A binder for this site on a DUF1971 domain-containing protein from Alphaproteobacteria faces a mixed chemical problem: nonpolar side chains lie among charged residues and exposed backbone groups, many of them on loops. Covering the former means finding partners for the latter as water is displaced.

Target sequence: MNGRSHSQTSQPTDGPDAASAPAPYRSTPVFDAATLPAALRADHSLKAGTWGLIQVLEGEVRLTYSDPHMTTVLKPGTPGRIGPQQVHFVEPLGPMKMRVEFYDRPPDG

Starting minibinder, 63 residues: SNNAFENEFLVLVDGQGPSPDMEKLYQDFMAEMKKAKTYEEKRAVFLKYKKKMMELAKKEAQQ

This is the structural model for those sequences.
């Protein structure tokens, strides 16, 4: 005689955490090499308590941090992470599309 | 020149964190930009509001 165990699980829920994932308080329009604001191409930083996430949608963008000096190439799937007061700038490496997302907390750790 | 001053001001404001006063300043800037007709008028509006944004950012940093 087969034993039949009865178990019912709750409906699946979204995501593994109950806390909401951080959302940006602002996202810029999409910029290309011609429309990228000059302020982003020169040394600048975000206010204390502010994080940025540079999302490259097409092409490649060089991100340079000043202290410590480091350069990296951003591309789709390889975003740029900017912390508060971290001096940096970007340079298009040809045709590209990017946007910047701004957060009032770390975007995902 | 199309949206250049507008995009430029937007990124300056966005880098200052969330702030109701910064949002109001952004909206006032946009309203004045809509009235500006020439490049020189648009540049004047941009420079005026950049100064206001810097003053507001300094005030908020002291609170």
């Amino acid at each position: 005689m087969n034993g039949r165990s009865h178990s019912q699980t709750s409906q699946p829920t979204d995501g593994p955490d109950a806390a909401s994932a951080p959302a940006p308080y602002r996202s810029t329009p999409v910029f290309d090499a011609a429309t990228l604001p000059a302020a982003l191409r020169a040394d600048h930083s975000l206010k204390a308590g502010t994080w940025g996430l540079i999302q490259v949608l097409e092409g490649e963008v060089r991100l340079t941090y000043s202290d410590p000096h480091m350069t990296t190439v951003l591309k789709p799937g390889t975003p740029g992470r900017i912390g508060p007061q971290q001096v940096h700038f970007v340079e298009p490496l040809g045709p590209m599309k990017m946007r910047v997302e701004f957060y009032d907390r770390p975007p995902d750790g | 020149s199309n949206n250049a001053f507008e995009n430029e001001f937007l990124v300056l404001v966005d880098g200052q964190g969330p702030s109701p006063d910064m949002e109001k300043l952004y909206q006032d800037f946009m309203a004045e930009m809509k009235k500006a007709k020439t490049y020189e008028e648009k540049r004047a509006v941009f420079l005026k509001y950049k100064k206001k944004m810097m003053e507001l950012a300094k005030k908020e940093a002291q609170q």

Every structure and outcome described here was a model prediction, not an experimental result. The starting design, initially the best design so far, met the target mainly through its first helix and the following loop, with salt bridges from its second and third helices. All changes were made in the binder.

The first variant combined Val11→Phe and Gly15→Gln in the first helix. Val11 had rested against target Phe31, Pro37 and Leu40, and Gly15 had formed a backbone-to-backbone hydrogen bond with target Lys47. Against the starting design, predicted binding was far worse. Gln15 kept that bond, while Phe11 contacted target Ala39, Leu40, His44 and Phe102, suggesting that the ring could not sit where valine had.

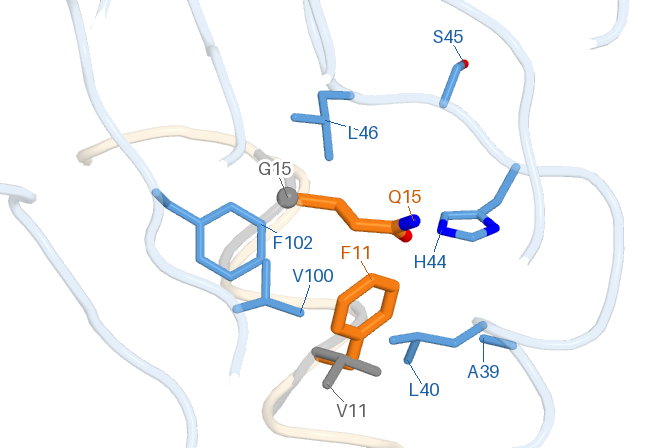
Val11→Phe and Gly15→Gln near target Leu40, His44 and Phe102, with old side chains gray, new ones orange and target residues blue. In every panel, a dashed line is a polar contact in that particular model; the text counts only contacts that most of the models share.

Next came Leu10→Gln and Gln16→Met. Leu10 had leaned on target Pro29, and Gln16 had grazed target Lys47 and Thr50. The variant was predicted to bind much less strongly than the best design so far. Met16 settled against target Lys47, but Gln10 only brushed target Arg26, and binder Val11 lost target Pro37. Weaker nonpolar packing may have outweighed new contacts with target Ala39.

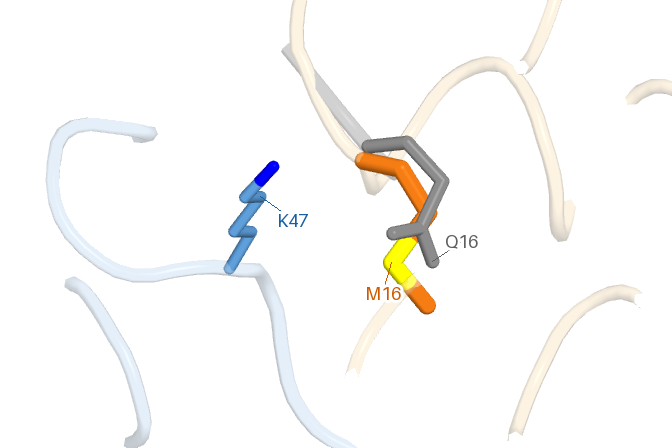
Gln16→Met beside target Lys47.

Leu12→Thr, Glu23→Pro and Glu60→His altered one residue in each helix. Leu12 had scarcely reached target Ala39, while the glutamates had formed salt bridges with target Arg26 and Lys47, respectively. The computed verdict was greatly reduced binding. No reliable pose emerged. Both charge pairs had been removed, and proline may also have distorted the second helix.

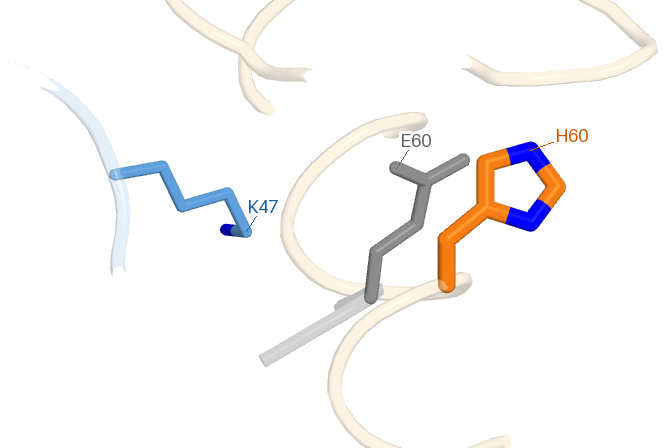
Glu60→His beside target Lys47.

Asn7→Tyr and Val11→Tyr replaced two first-helix residues that had both touched target Phe31. Binding was expected to deteriorate sharply. The binder could not be placed with confidence, perhaps because two large rings crowded a closely fitting surface.

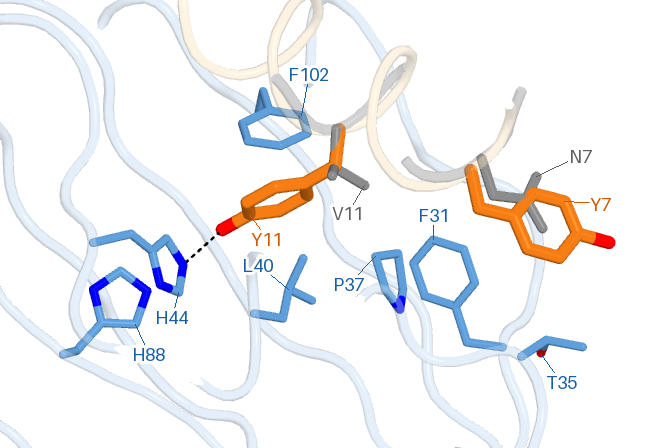
Asn7→Tyr and Val11→Tyr near target Phe31, Pro37 and Leu40.

Asp14→Val, Gln16→Tyr and Gly17→Ile spanned the end of the first helix and the start of the loop. Asp14 had paired with target Arg26 and touched target Phe102, Gln16 had been peripheral, and the backbones of Asp14 and Gly17 had hydrogen-bonded to target Tyr25. Calculations indicated that the changes strongly disfavored complex formation. The pose was uncertain, but β-branched residues may have restricted the backbone where it left the helix.

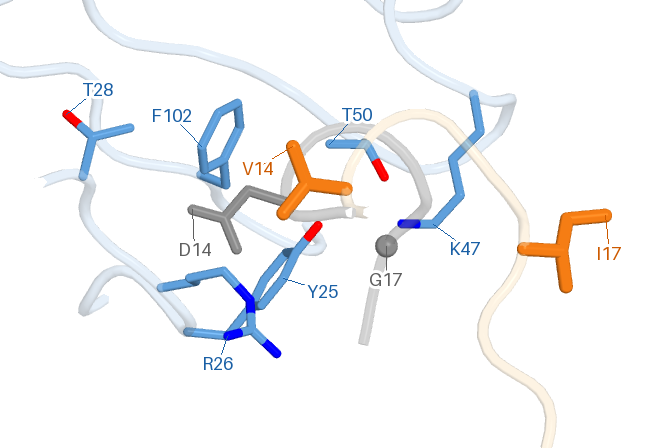
Asp14→Val and Gly17→Ile near target Tyr25, Arg26 and Phe102.

Another variant carried Glu8→Arg, Leu10→Ala and Glu23→Asp. Glu8, in the first helix, had hydrogen-bonded to the backbone of target Ala38 and Ala39; Leu10 had covered target Pro29; and Glu23 had paired with target Arg26. Relative to the best design so far, the prediction was far worse, with no dependable pose. Arginine cannot accept hydrogen bonds as a carboxylate does, and the two shortened side chains may have fallen short of their partners.

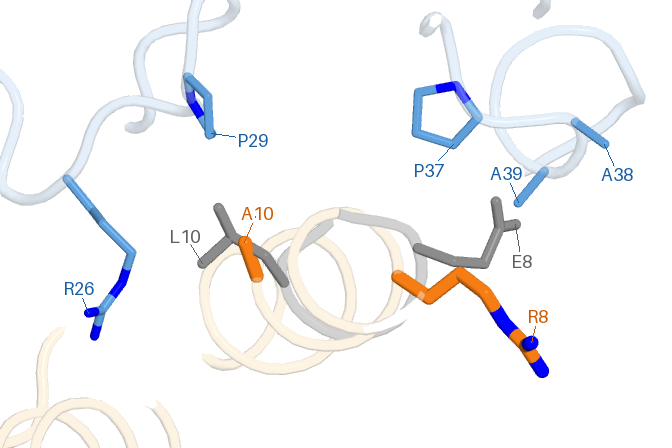
Glu8→Arg and Leu10→Ala near target Pro29, Ala38 and Ala39.

Val11→Thr and Gly17→Val changed the residue nestled among target Phe31, Pro37 and Leu40 and the loop residue bonded to target Tyr25. Modelled binding was much weaker than for the best design so far, and the contacts were unresolved. Threonine resembles valine in shape, so burial of its hydroxyl, lost glycine flexibility or both could have been responsible.

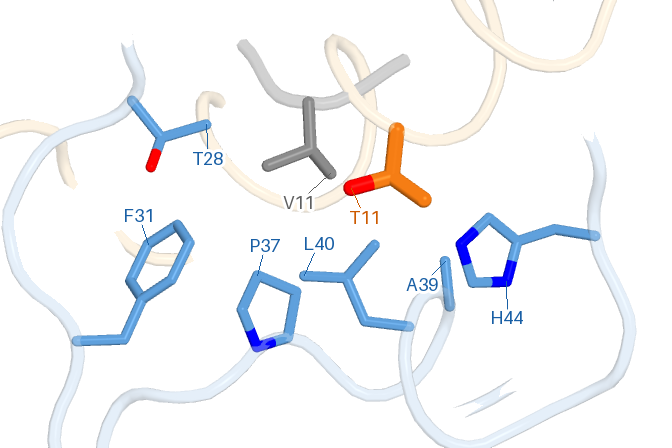
Val11→Thr near target Phe31, Pro37 and Leu40.

Glu8→Trp was paired with Leu12→Lys. Besides its hydrogen bonds, Glu8 had lain against target Pro37 and Ala38, whereas Leu12 had only skimmed target Ala39. The predicted verdict was a large loss of binding. No clear arrangement was found. Like arginine, tryptophan probably could not satisfy the backbone amides at the start of the target's short helix.

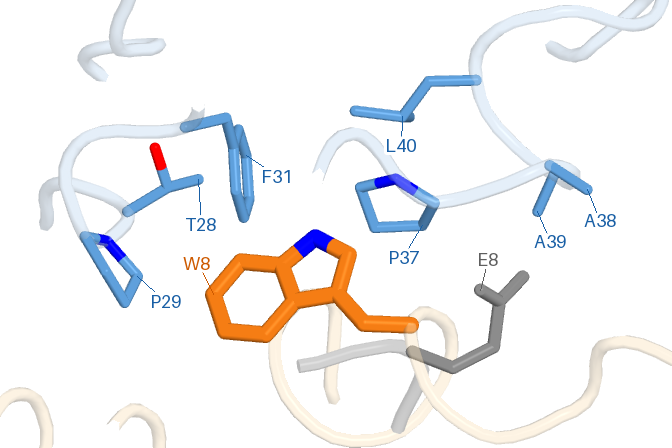
Glu8→Trp near target Pro37, Ala38 and Ala39.

Asp14→Thr, Gly15→Gln and Gly17→Tyr replaced residues whose backbones had bonded to target Tyr25 or, for Gly15, target Lys47. Binding was expected to fall steeply. Without a trustworthy pose, crowding at the two former glycines was only a plausible explanation.

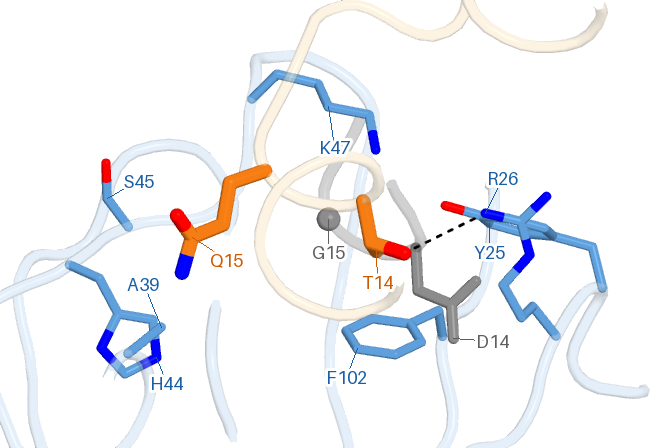
Asp14→Thr and Gly15→Gln near target Tyr25, Arg26 and Lys47.

Val11→Ser and Gln16→Ser shortened one side chain that had occupied the patch around target Leu40 and another that had hardly met target Lys47 and Thr50. In the calculations, complex formation became far less favorable. The binder had no well-defined placement. Serine was probably too small and polar to substitute for Val11, although that change was not tested alone.

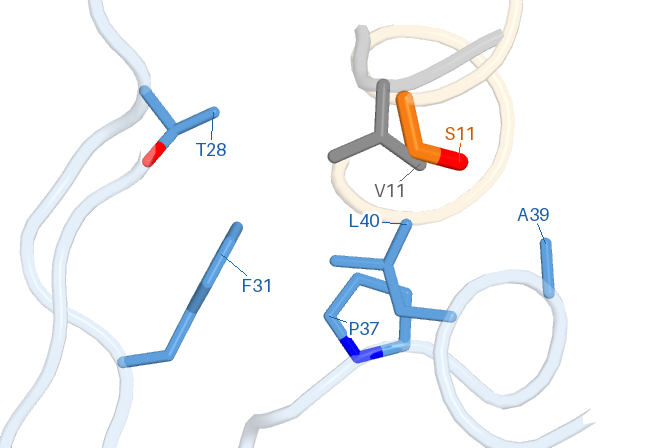
Val11→Ser near target Phe31, Pro37 and Leu40.

Leu10→Met, Gly15→Ala and Ala61→Asp were tried together. Leu10 had touched target Pro29, Gly15 had bonded to the backbone of target Lys47, and Ala61, in the third helix, had lacked a steady contact. Against the best design so far, predicted binding was better, and all three changes were carried forward. Met10 and Ala15 preserved the earlier contacts, while Asp61 added a salt bridge to target Lys47. That charge pair may have helped, as may alanine's greater preference for a helix.

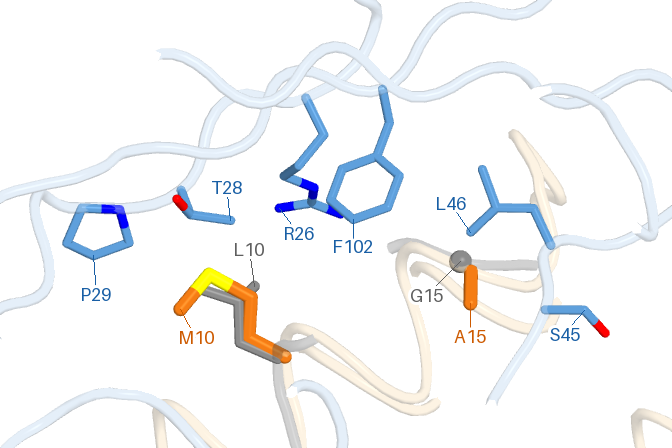
Leu10→Met and Gly15→Ala near target Pro29, Ser45 and Leu46.

On that background, Met10→Leu restored the original residue and was joined by Asp14→Ser. Met10 had rested on target Pro29, and Asp14 had formed a salt bridge with target Arg26. This variant was predicted to bind more strongly and became the best design so far. Leu10 now contacted target Arg26, Thr28 and Pro29. Ser14 exchanged the salt bridge for a hydrogen bond to target Arg26 and kept its contacts with target Tyr25 and Phe102, while binder Leu12 gained packing against target Ala39. The smaller serine may have let the helix seat more closely, though neither change was isolated.

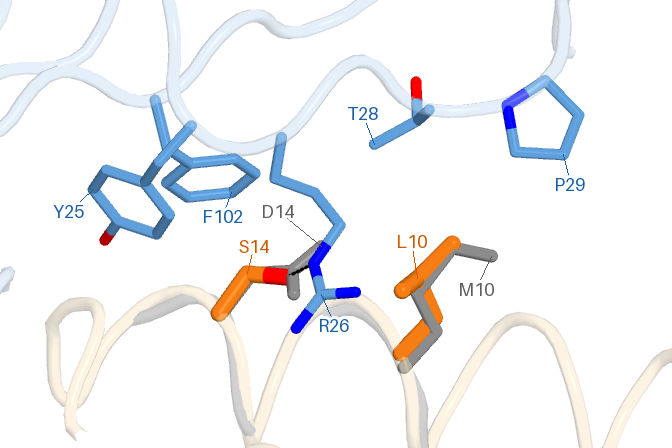
Met10→Leu and Asp14→Ser near target Tyr25, Arg26, Thr28 and Pro29.

Asn7→Ile and Val11→Trp followed. Asn7 had touched target Phe31, and Val11 had sat among target Phe31, Pro37 and Leu40. The computed verdict was much poorer binding. Ile7 added target Pro37, and Trp11 reached target Thr28, His44, Val100 and Phe102 but left Phe31. Binder Leu10 and Leu12 lost target Thr28 and Ala39, respectively, suggesting that the added bulk made its contacts by displacing the helix.

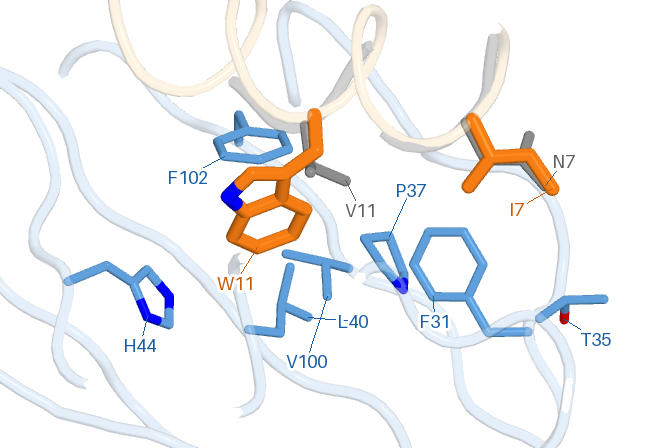
Asn7→Ile and Val11→Trp near target Phe31, Pro37, His44 and Phe102.

The next variant held Leu10→Phe, Val13→Glu and Gly17→Tyr. Leu10 had lain across target Arg26, Thr28 and Pro29, Val13 had grazed that arginine from the first helix, and Gly17 had bonded to target Tyr25. Binding was expected to worsen greatly. As with every earlier replacement of Gly17, no convincing pose resulted, consistent with a loop that had little tolerance for a bulky side chain there.

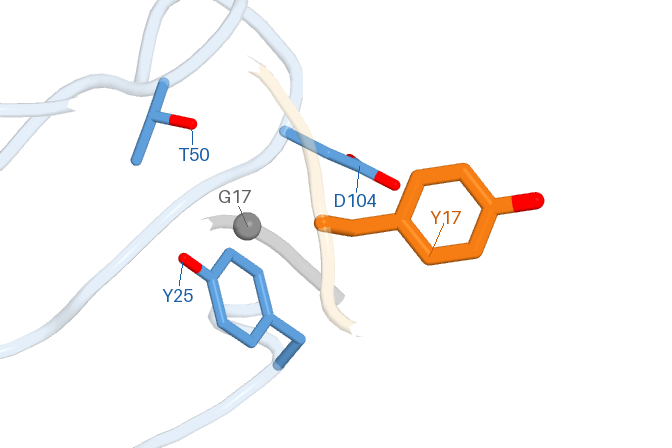
Gly17→Tyr, laid onto the earlier design's pose, near target Tyr25, Thr50 and Asp104.

Leu10→Ile was combined with Tyr26→Phe in the second helix. Leu10 had contacted target Arg26, Thr28 and Pro29, while binder Tyr26 had just reached target Arg26. Calculations indicated a roughly neutral effect on complex formation, and the changes were not kept. Ile10 lost the arginine as Phe26 packed against it, and binder Leu12 lost target Ala39, so gains and losses may have cancelled.

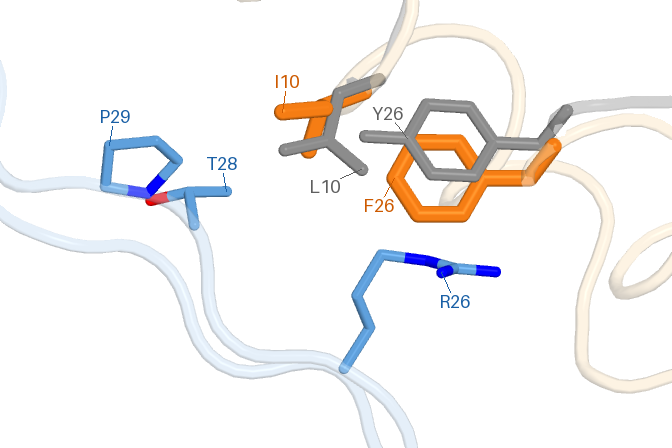
Leu10→Ile and Tyr26→Phe near target Arg26, Thr28 and Pro29.

Gln16→Phe, Pro18→Lys and Glu23→Gln were made together. Gln16 had brushed target Lys47, Pro18 in the loop had rested on target Tyr25 and Asp104, and Glu23 had paired with target Arg26. Predicted binding was about equivalent, so the best design so far was retained. Phe16 stayed peripheral, and Lys18 kept proline's contacts while adding a salt bridge to target Asp104. That gain was perhaps offset, since Gln23 offered target Arg26 only a hydrogen bond and binder Gly17 lost its bond to target Tyr25.

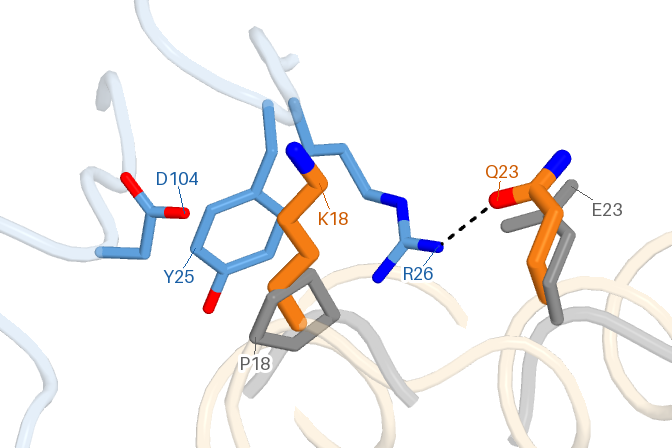
Pro18→Lys and Glu23→Gln near target Tyr25, Arg26 and Asp104.

The best design overall differed from the start by Asp14→Ser, Gly15→Ala and Ala61→Asp. Its interface was modelled with confidence, and its predicted binding was far better than the starting design's.

Final sequence: SNNAFENEFLVLVSAQGPSPDMEKLYQDFMAEMKKAKTYEEKRAVFLKYKKKMMELAKKEDQQ

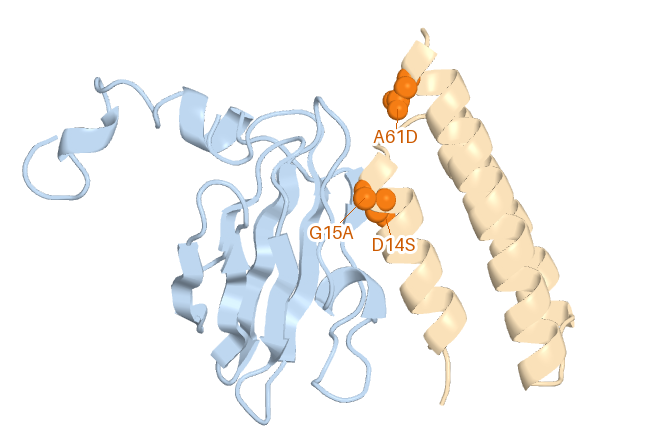
The whole final complex, with the target pale blue, the binder pale orange and the side chains that differ from the start as orange spheres.

Taken together, the predictions favored a first helix presenting compact, nonpolar Val11 to target Phe31, Pro37 and Leu40, an aliphatic residue at position 10 to target Pro29, and Glu8 to the backbone of target Ala38 and Ala39. They favored small residues around the helix end, where binder Ser14, Ala15 and Gly17 made backbone hydrogen bonds to target Tyr25 and Lys47. Acidic residues at binder positions 60 and 61 suited target Lys47, as hydrogen-bond acceptors at 14 and 23 suited target Arg26, while binder positions 16, 18 and 26 allowed some variation. Because changes always came in groups, the features to avoid remained inferences: aromatic or polar residues at binder position 11, glutamine at 10 or 15, bulk at 17, and loss of the carboxylate at 8.